The nanobody covered a short strand and the loop that follows it, near the C-terminal end of the target sequence, which comes from a polymer-forming cytoskeletal protein of Alphaproteobacteria. This surface mixes hydrophobic side chains with polar and acidic ones, and offers backbone groups for hydrogen bonding.

Target sequence: MSETTYISEELIMEGTLDSSGSAVVIAGRFKGELRAKDVLLESNSVFDGNLIADKVTLGGLVKGEVAANTLNVSSSARVEGNLKTNSLSIDLGAEVAGNISRIS

Starting nanobody: EVQLVESGGGLVQAGGSLRLSCAASGFISGLLVQGWYRQAPGKQRVVVASIYSDGSINYANSVKGRFTISRDNAKNTVYLQMNSLKPEDTAVYYCARLYISDGRLRRSWGQGTQVTVSS

The two are predicted to dock like this:
């Protein structure tokens, strides 16, 4: 049974979150290191740091580095940093200011 | 640099139809998604329809069932068929392409074509 860690819109967190094997949903603000199986950054979220997961969906403001085997970037996403992925899906309205490369 | 040229806009009565075209000046590799934005007077530019390189399609809720995006890759052209037009659809329509070049996400815009829907 997989559990989902939900970080609500009111929360401002800083540090390291390692939720290996489970899902994390961020609606609030997070600064630091995030590792999980699946990560969803909701449209009003702010993430600043390093994010590593199997599947990542970006919907909010992202600063720093994201590495995922599967990366979905929604129209609301605004990324200031680098994306590494082997499978990219990016919506027309998304903005990315940084490098996009493969995991190798 | 790829240039995009829209055509097909104009004045139409409510309930009518228009077909927009967006011709691209050249082929690019790394193309991810193409589509249409619109900008109503005094409003921000918003996405109304997109077609991905794998052929999948997404529409804004306000146009679902009325607008159809399509493409002709041999002509480097993307189309927007607009049916059952409403005064709320009045806007400048822009086509756009999103692609990767030198590891960077790039966006090309057309100059826009005016669509005016009268009641």
């Amino acid at each position: 049974m997989s559990e989902t860690t939900y970080i609500s819109e009111e929360l401002i967190m800083e540090g390291t979150l390692d939720s290996s094997g489970s899902a994390v949903v961020i609606a609030g603000r997070f600064k630091g290191e995030l590792r999980a199986k699946d990560v969803l950054l909701e449209s009003n979220s702010v993430f600043d740091g390093n994010l590593i997961a199997d599947k990542v969906t970006l919907g909010g403001l992202v600063k720093g580095e994201v590495a995922a085997n599967t990366l979905n970037v929604s129209s609301s996403a605004r990324v200031e940093g680098n994306l590494k992925t082997n499978s990219l899906s990016i919506d027309l309205g998304a903005e990315v200011a940084g490098n996009i490369s493969r995991i190798s | 640099e790829v240039q995009l040229v829209e055509s097909g806009g104009g004045l139409v009565q409510a309930g009518g139809s228009l077909r927009l075209s967006c011709a691209a000046s050249g082929f690019i590799s790394g193309l991810l998604v193409q589509g249409w934005y619109r900008q109503a007077p005094g409003k921000q530019r918003v996405v109304v329809a997109s077609i991905y390189s794998d052929g999948s399609i997404n529409y804004a809720n306000s146009v679902k069932g009325r607008f159809t995006i399509s493409r002709d890759n041999a002509k480097n052209t993307v189309y927007l068929q607009m049916n059952s037009l409403k005064p709320e659809d009045t806007a400048v329509y822009y086509c756009a392409r999103l692609y990767i070049s030198d590891g960077r996400l790039r966006r090309s815009w057309g100059q826009g074509t005016q669509v005016t829907v009268s009641s």

Every structure and every shift in binding described here was computed, and none was measured. Each mutant was built on the template, meaning the best design up to that point. Residues are numbered sequentially along each chain, without an antibody numbering scheme.

## Mutant 1: V33T, L105G, R107Q

In the binder, Val33 rested against target Leu92, and Leu105 against target Ile90, Val96 and Ile100. Binder Arg107 hydrogen-bonded to the target backbone at Leu92 and Ala94. The predicted call on V33T, L105G and R107Q was much reduced binding.

No reliable bound structure emerged. Glycine removed a side chain that had bridged three hydrophobic residues, a likely cost, though the other changes may have contributed.

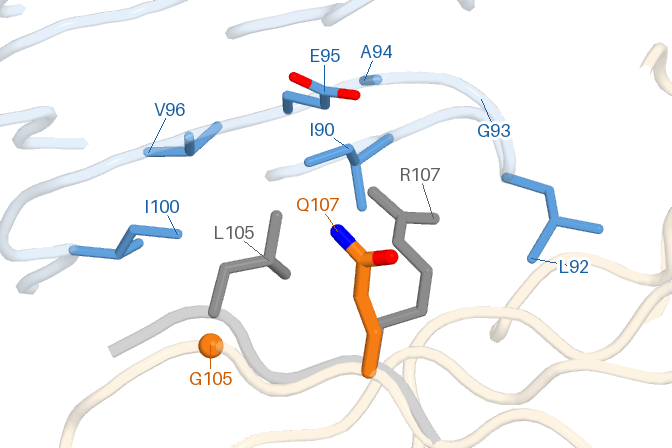
L105G and R107Q overlaid on the template's pose near target Ile90, Leu92, Ala94 and Val96, with old side chains gray, new ones orange and target residues blue. Each close-up shows one of several predicted models, with close polar atoms joined by dashes; the text goes by what most predictions agree on, which may be fewer bonds.

## Mutant 2: R104H, L105W

Binder Arg104 lay against target Gly98 and hydrogen-bonded to target Asn99, while its neighbor Leu105 covered target Ile90, Val96 and Ile100. The R104H, L105W form was predicted to grip the target far less tightly.

Its placement was uncertain. Tryptophan may have been too bulky for the leucine's spot, and histidine too short to replace arginine.

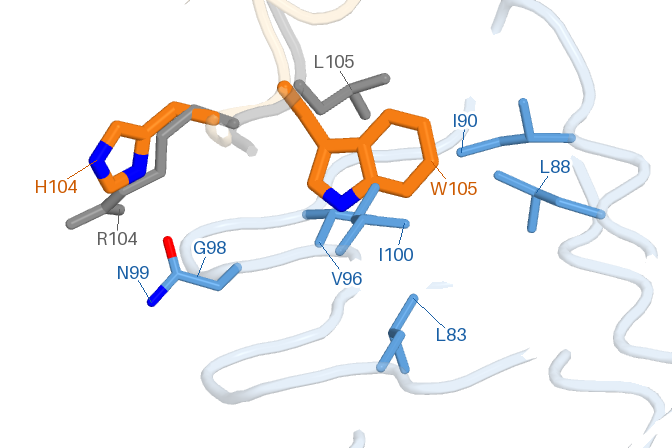
L105W and R104H overlaid on the template's pose near target Ile90, Val96, Asn99 and Ile100.

## Mutant 3: S56V, I100L, G103S

Binder Ser56 had no lasting contact. In CDR3, the binder's own Ile100 touched target Ile100, with which binder Gly103 shared a backbone-to-backbone hydrogen bond. S56V, I100L and G103S brought a predicted affinity gain, and this mutant became the template.

The new Leu100 kept the hydrophobic contact, Ser103 kept the backbone bond while also touching target Asn99, and Val56 stayed uninvolved. Target Asp91 gained a contact with binder Val33 and switched its hydrogen bond from binder Tyr52 to Ser50, and the tyrosine now met target Ser89. The extra packing plausibly helped, but no single change could be credited.

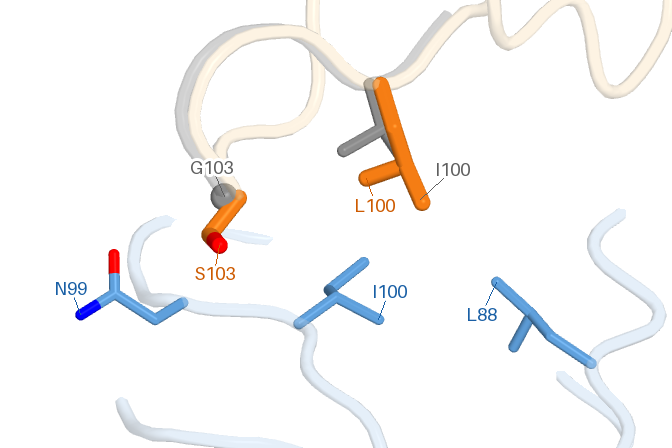
G103S and I100L beside target Leu88, Asn99 and Ile100.

## Mutant 4: G35N, A96Y, S103I

Binder Gly35 and Ala96 only grazed target Leu92, while binder Ser103 touched target Asn99 and bonded to the backbone of target Ile100. In this binder, G35N, A96Y and S103I sharply reduced predicted binding.

The complex could not be modelled with confidence. Larger side chains at binder positions 35 and 96 may have crowded the space for target Leu92.

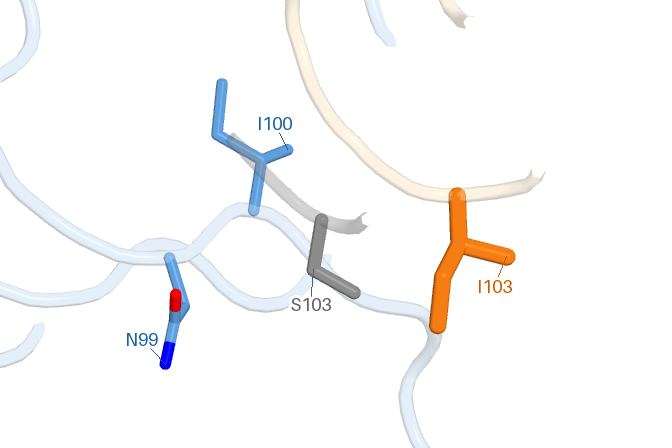
S103I overlaid on the template's pose near target Asn99 and Ile100.

## Mutant 5: D54S, S101E

Neither Asp54 in the binder's CDR2 nor Ser101 in its CDR3 touched the target consistently. For D54S with S101E, the prediction was enhanced binding. Both changes joined the earlier three in the template.

The new residues made no stable contacts either, although binder Arg104 regained its hydrogen bond to target Asn99. Direct contacts did not explain the result. Moving a negative charge between loops may have altered their shape or eased repulsion from target Asp91.

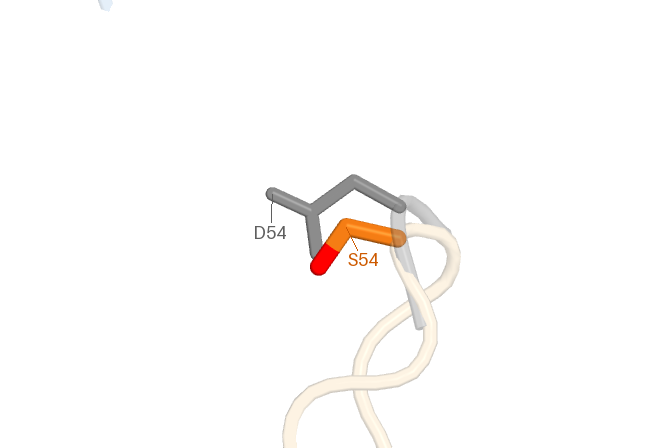
D54S, with no target residue near enough to draw.

## Mutant 6: V33L, G35R, R104F

Binder Val33 touched target Asp91 and Leu92, binder Gly35 brushed that leucine, and binder Arg104 engaged target Gly98 and Asn99. The form carrying V33L, G35R and R104F was expected to hold the target much more loosely.

No dependable binding arrangement was found. Arginine may have brought unwelcome bulk and charge next to target Leu92, and a phenylalanine side chain could not supply the hydrogen bond to target Asn99.

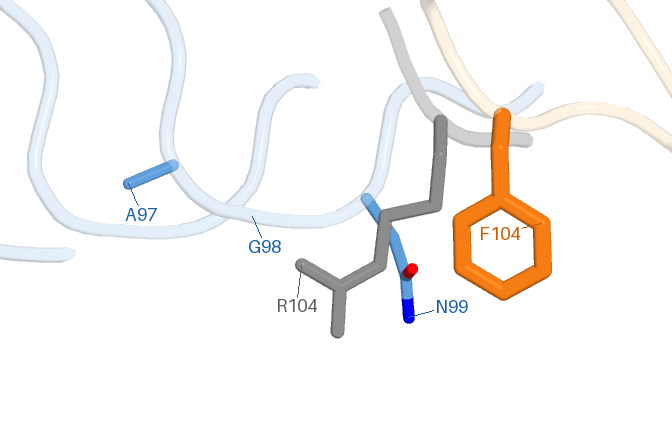
R104F overlaid on the template's pose near target Ala97, Gly98 and Asn99.

## Mutant 7: L98F, L100P

Binder Leu98 nestled against target Ile90 and Leu92, and binder Leu100 against target Ile100. L98F with L100P led to a large predicted loss of affinity.

The new contacts could not be established. Phenylalanine's flat ring may have fitted poorly between branched side chains, while proline, which restricts the backbone, may have bent CDR3.

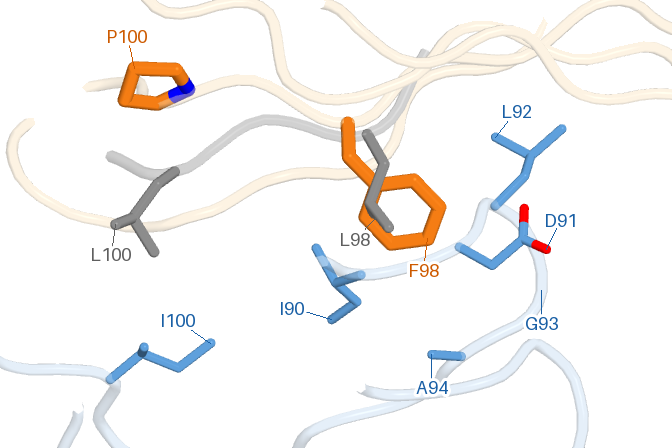
L98F and L100P overlaid on the template's pose near target Ile90, Leu92 and Ile100.

## Mutant 8: Q34S, S103K

Binder Gln34 skimmed target Leu92, and binder Ser103 met target Asn99 and Ile100. Here, Q34S and S103K greatly weakened predicted binding.

The new Ser34 still skimmed the leucine, and Lys103 kept the old contacts and also reached target Ser101. Target Asp91, however, lost binder Val33 and Ser50 and bonded to binder Tyr52 again. That rearrangement may have outweighed the added contact, though it did not clearly account for so large a drop.

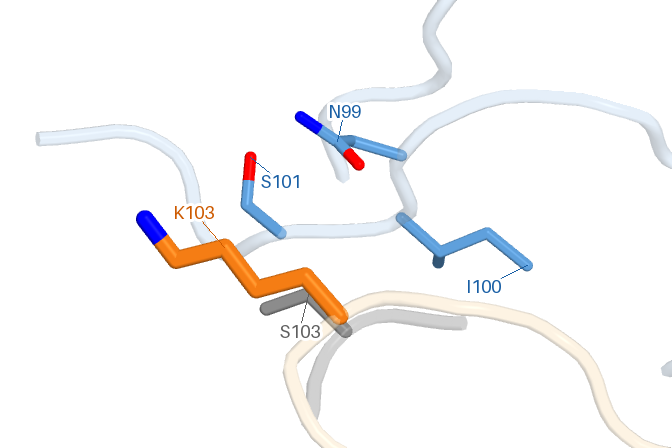
S103K beside target Asn99, Ile100 and Ser101.

## Mutant 9: Y52K, S103I, R107W

Binder Tyr52 lay along target Ser89, Ile90 and Asp91, and binder Ser103 against target Asn99 and Ile100. Binder Arg107 bonded to the target backbone and formed a salt bridge with target Glu95. The computed verdict on Y52K, S103I and R107W was far weaker binding.

The new Lys52 hydrogen-bonded to target Ser89 and touched target Asp91, and Ile103 preserved the serine's contacts. Trp107 merely leaned on target Leu92, which lost its hydrogen bond from binder Tyr37 and its contact with binder Leu98. Giving up the arginine's polar interactions probably helped loosen the hold on this loop.

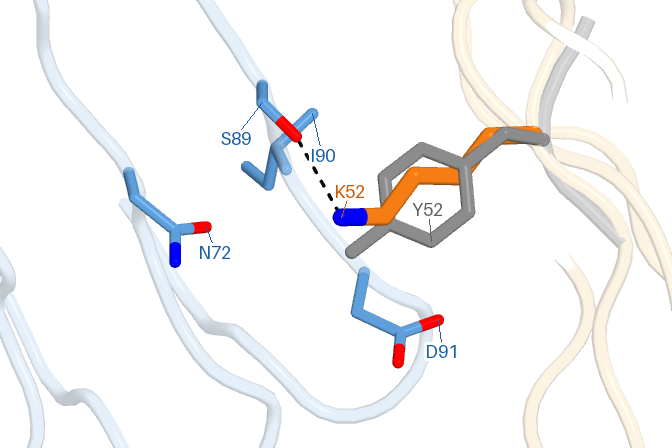
Y52K beside target Ser89, Ile90 and Asp91.

## Mutant 10: V33L, G35Y, S103M

Binder Val33 contacted target Asp91 and Leu92, binder Gly35 scarcely reached the latter, and binder Ser103 adjoined target Asn99 and Ile100. With V33L, G35Y and S103M, the binder's modelled grip was much weaker.

It found no convincing position on the target. As with asparagine and arginine, tyrosine may have needed room that was unavailable at the glycine's site.

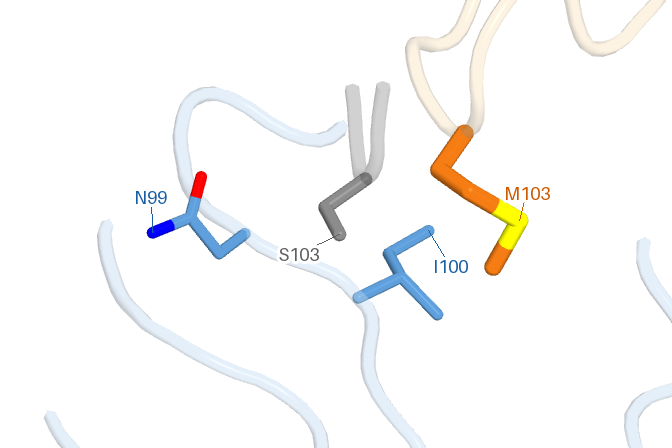
S103M overlaid on the template's pose near target Asn99 and Ile100.

## Mutant 11: V33I, Q34E, L100I

Binder Val33 sat against target Asp91 and Leu92, binder Gln34 lightly touched the leucine, and binder Leu100 met target Ile100. V33I, Q34E and L100I produced a steep fall in predicted affinity.

All three replacements kept those contacts. However, target Asp91 traded hydrogen bonds from binder Ser50 and Asn58 for a bond from Tyr52, and binder Arg104 touched target Asn99 without bonding to it. Extra bulk or negative charge near the aspartate may have disturbed its partners.

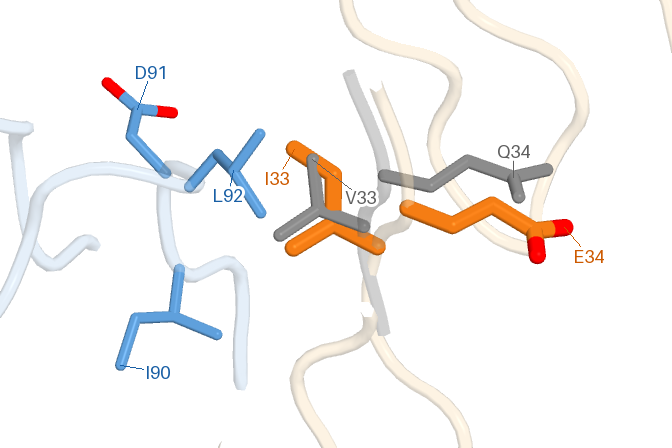
V33I and Q34E beside target Ile90, Asp91 and Leu92.

## Mutant 12: V33I, Y52F, L100I

Binder Val33 and Tyr52 together covered the target from Ser89 to Leu92, while binder Leu100 touched target Ile100. In this template, V33I, Y52F and L100I cut predicted binding severely.

There was no trustworthy structure to explain why such conservative changes cost so much. V33I and L100I were shared with the previous mutant, which made them suspects, but neither was tested alone.

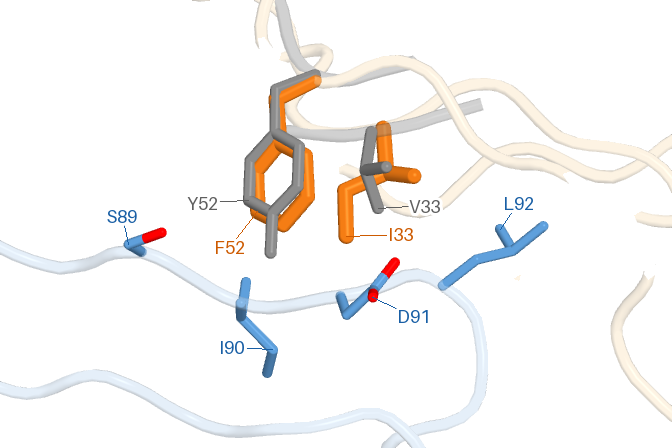
Y52F and V33I overlaid on the template's pose near target Ser89, Ile90, Asp91 and Leu92.

## Mutant 13: L105T, R107L

Binder Leu105 bridged target Ile90, Val96 and Ile100, and binder Arg107 held the target's loop backbone and Glu95. For L105T and R107L, the predicted call was a major reduction in binding.

The bound geometry remained unresolved. Threonine probably covered the hydrophobic patch less well, and a leucine side chain offered neither the charge nor the hydrogen bonds of arginine.

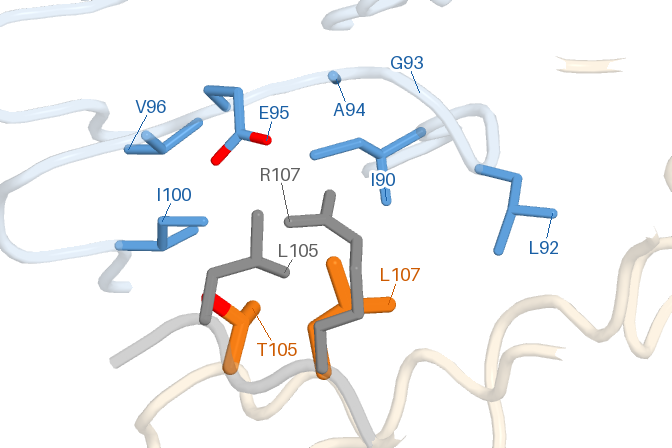
L105T and R107L overlaid on the template's pose near target Ile90, Leu92, Glu95 and Val96.

## Mutant 14: G35L, S50I, R107K

Binder Gly35 grazed target Leu92, while binder Ser50 touched it and hydrogen-bonded to target Asp91. Binder Arg107 engaged target Leu92, Ala94 and Glu95. The G35L, S50I, R107K form was predicted to bind far less tightly.

No clear pose emerged. Isoleucine removed a hydroxyl partner for the aspartate, and leucine may have caused crowding. Lysine kept the positive charge but perhaps could not reproduce arginine's spread of hydrogen bonds.

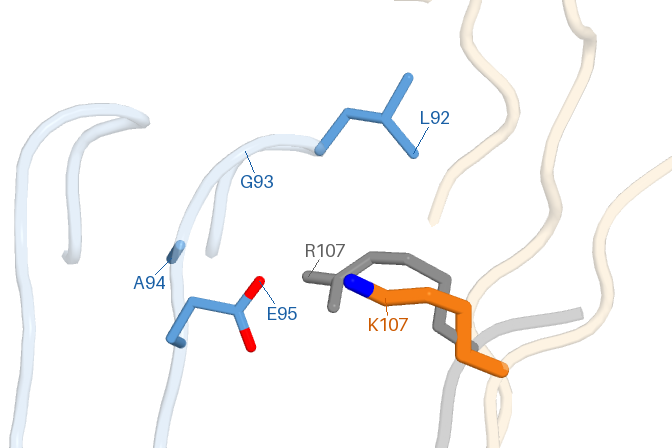
R107K overlaid on the template's pose near target Leu92, Gly93, Ala94 and Glu95.

## Mutant 15: N58H, R104G

Binder Asn58 hydrogen-bonded to target Asp91, and binder Arg104 lay over target Gly98 while bonding to target Asn99. N58H with R104G gave a large loss in computed affinity.

Neither replacement stayed in touch with the target. The binder shifted, and its Val33 and Ser50 also let go of target Asp91, suggesting that one or both of the original residues had helped position it.

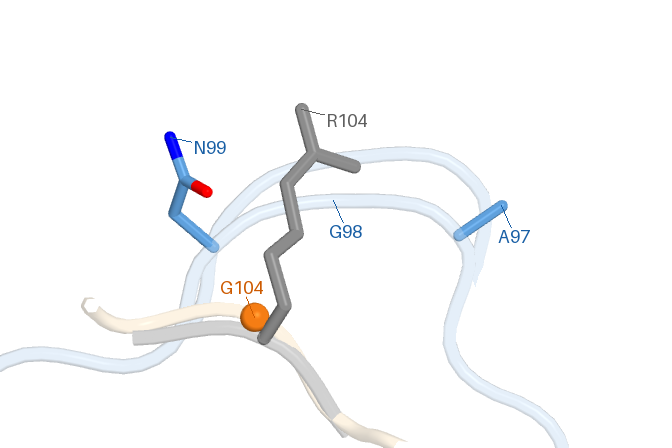
R104G beside target Ala97, Gly98 and Asn99.

## Mutant 16: Q34L, S103M, R104S

Binder Gln34 made glancing contact with target Leu92, while binder Ser103 and Arg104 ran along target Gly98 to Ile100. Together, Q34L, S103M and R104S strongly reduced predicted binding.

The modelled complex was too uncertain to interpret. Serine probably lacked the arginine's reach, though the other changes could also have mattered.

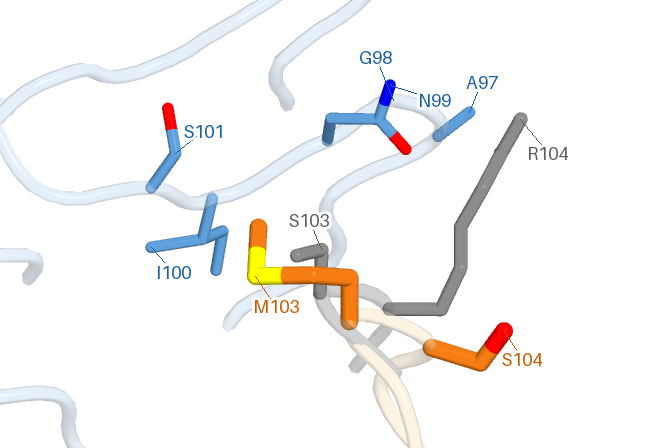
S103M and R104S overlaid on the template's pose near target Gly98, Asn99 and Ile100.

## Mutant 17: V33Y, Q34Y, A96L

Binder Val33 pressed on target Asp91 and Leu92, with binder Gln34 and Ala96 at the fringe of that leucine. The prediction for V33Y, Q34Y and A96L was much poorer binding.

The binder could not be placed reliably. Three larger side chains may have overfilled the space around target Leu92.

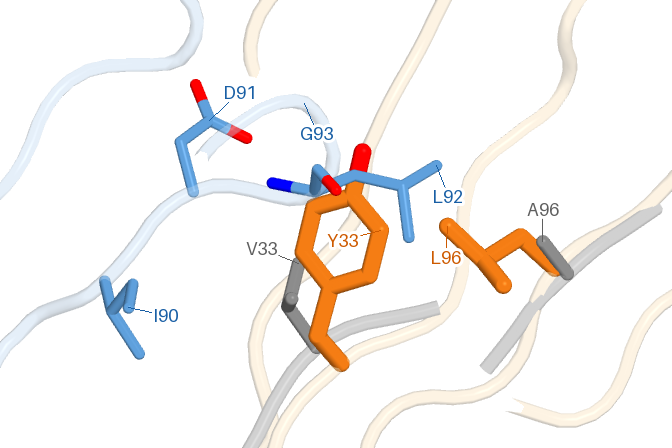
V33Y and A96L overlaid on the template's pose near target Ile90, Asp91 and Leu92.

## The resulting design

The best design overall was mutant 5, carrying D54S, S56V, I100L, S101E and G103S. It was predicted to bind far better than the starting nanobody, and its interface was modelled with confidence.

Final sequence: EVQLVESGGGLVQAGGSLRLSCAASGFISGLLVQGWYRQAPGKQRVVVASIYSSGVINYANSVKGRFTISRDNAKNTVYLQMNSLKPEDTAVYYCARLYLEDSRLRRSWGQGTQVTVSS

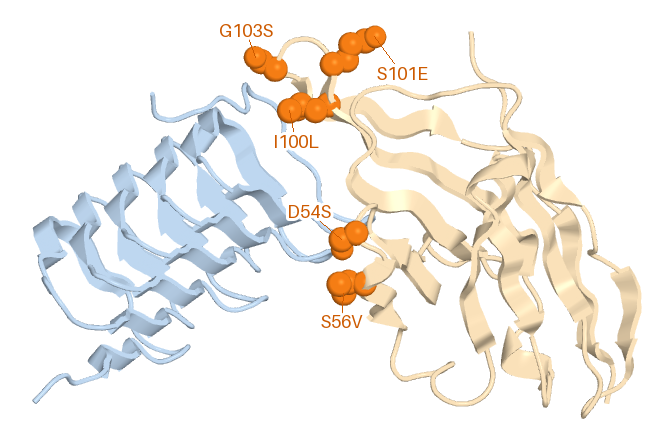
The final complex, with the target pale blue, the binder pale orange and side chains that differ from the start as orange spheres.

## What this target wanted

Because changes always came in groups, these preferences are inferences. The predictions favored medium-sized hydrophobic side chains over target Leu88, Ile90, Val96 and Ile100, supplied by leucines at binder positions 32, 98, 100 and 105. Around target Leu92 they favored a snug lining of binder Val33, Tyr37, Val47 and Leu98. Every mutant that enlarged binder Val33, Gly35 or Ala96, or replaced Gln34, fared far worse.

The favored polar partners were binder Ser50 and Asn58 for target Asp91, with binder Tyr52 alongside, and binder Arg107 for the target's loop backbone and Glu95. Near target Asn99, the predictions preferred binder Arg104 next to a small Ser103 that paired with the target backbone.

Overall, the predictions favored modest adjustments at the interface's edge and beyond it, while avoiding added bulk around target Leu92, replacement of binder Leu105, and loss of binder Arg104, Arg107 or the hydrogen bonds to target Asp91.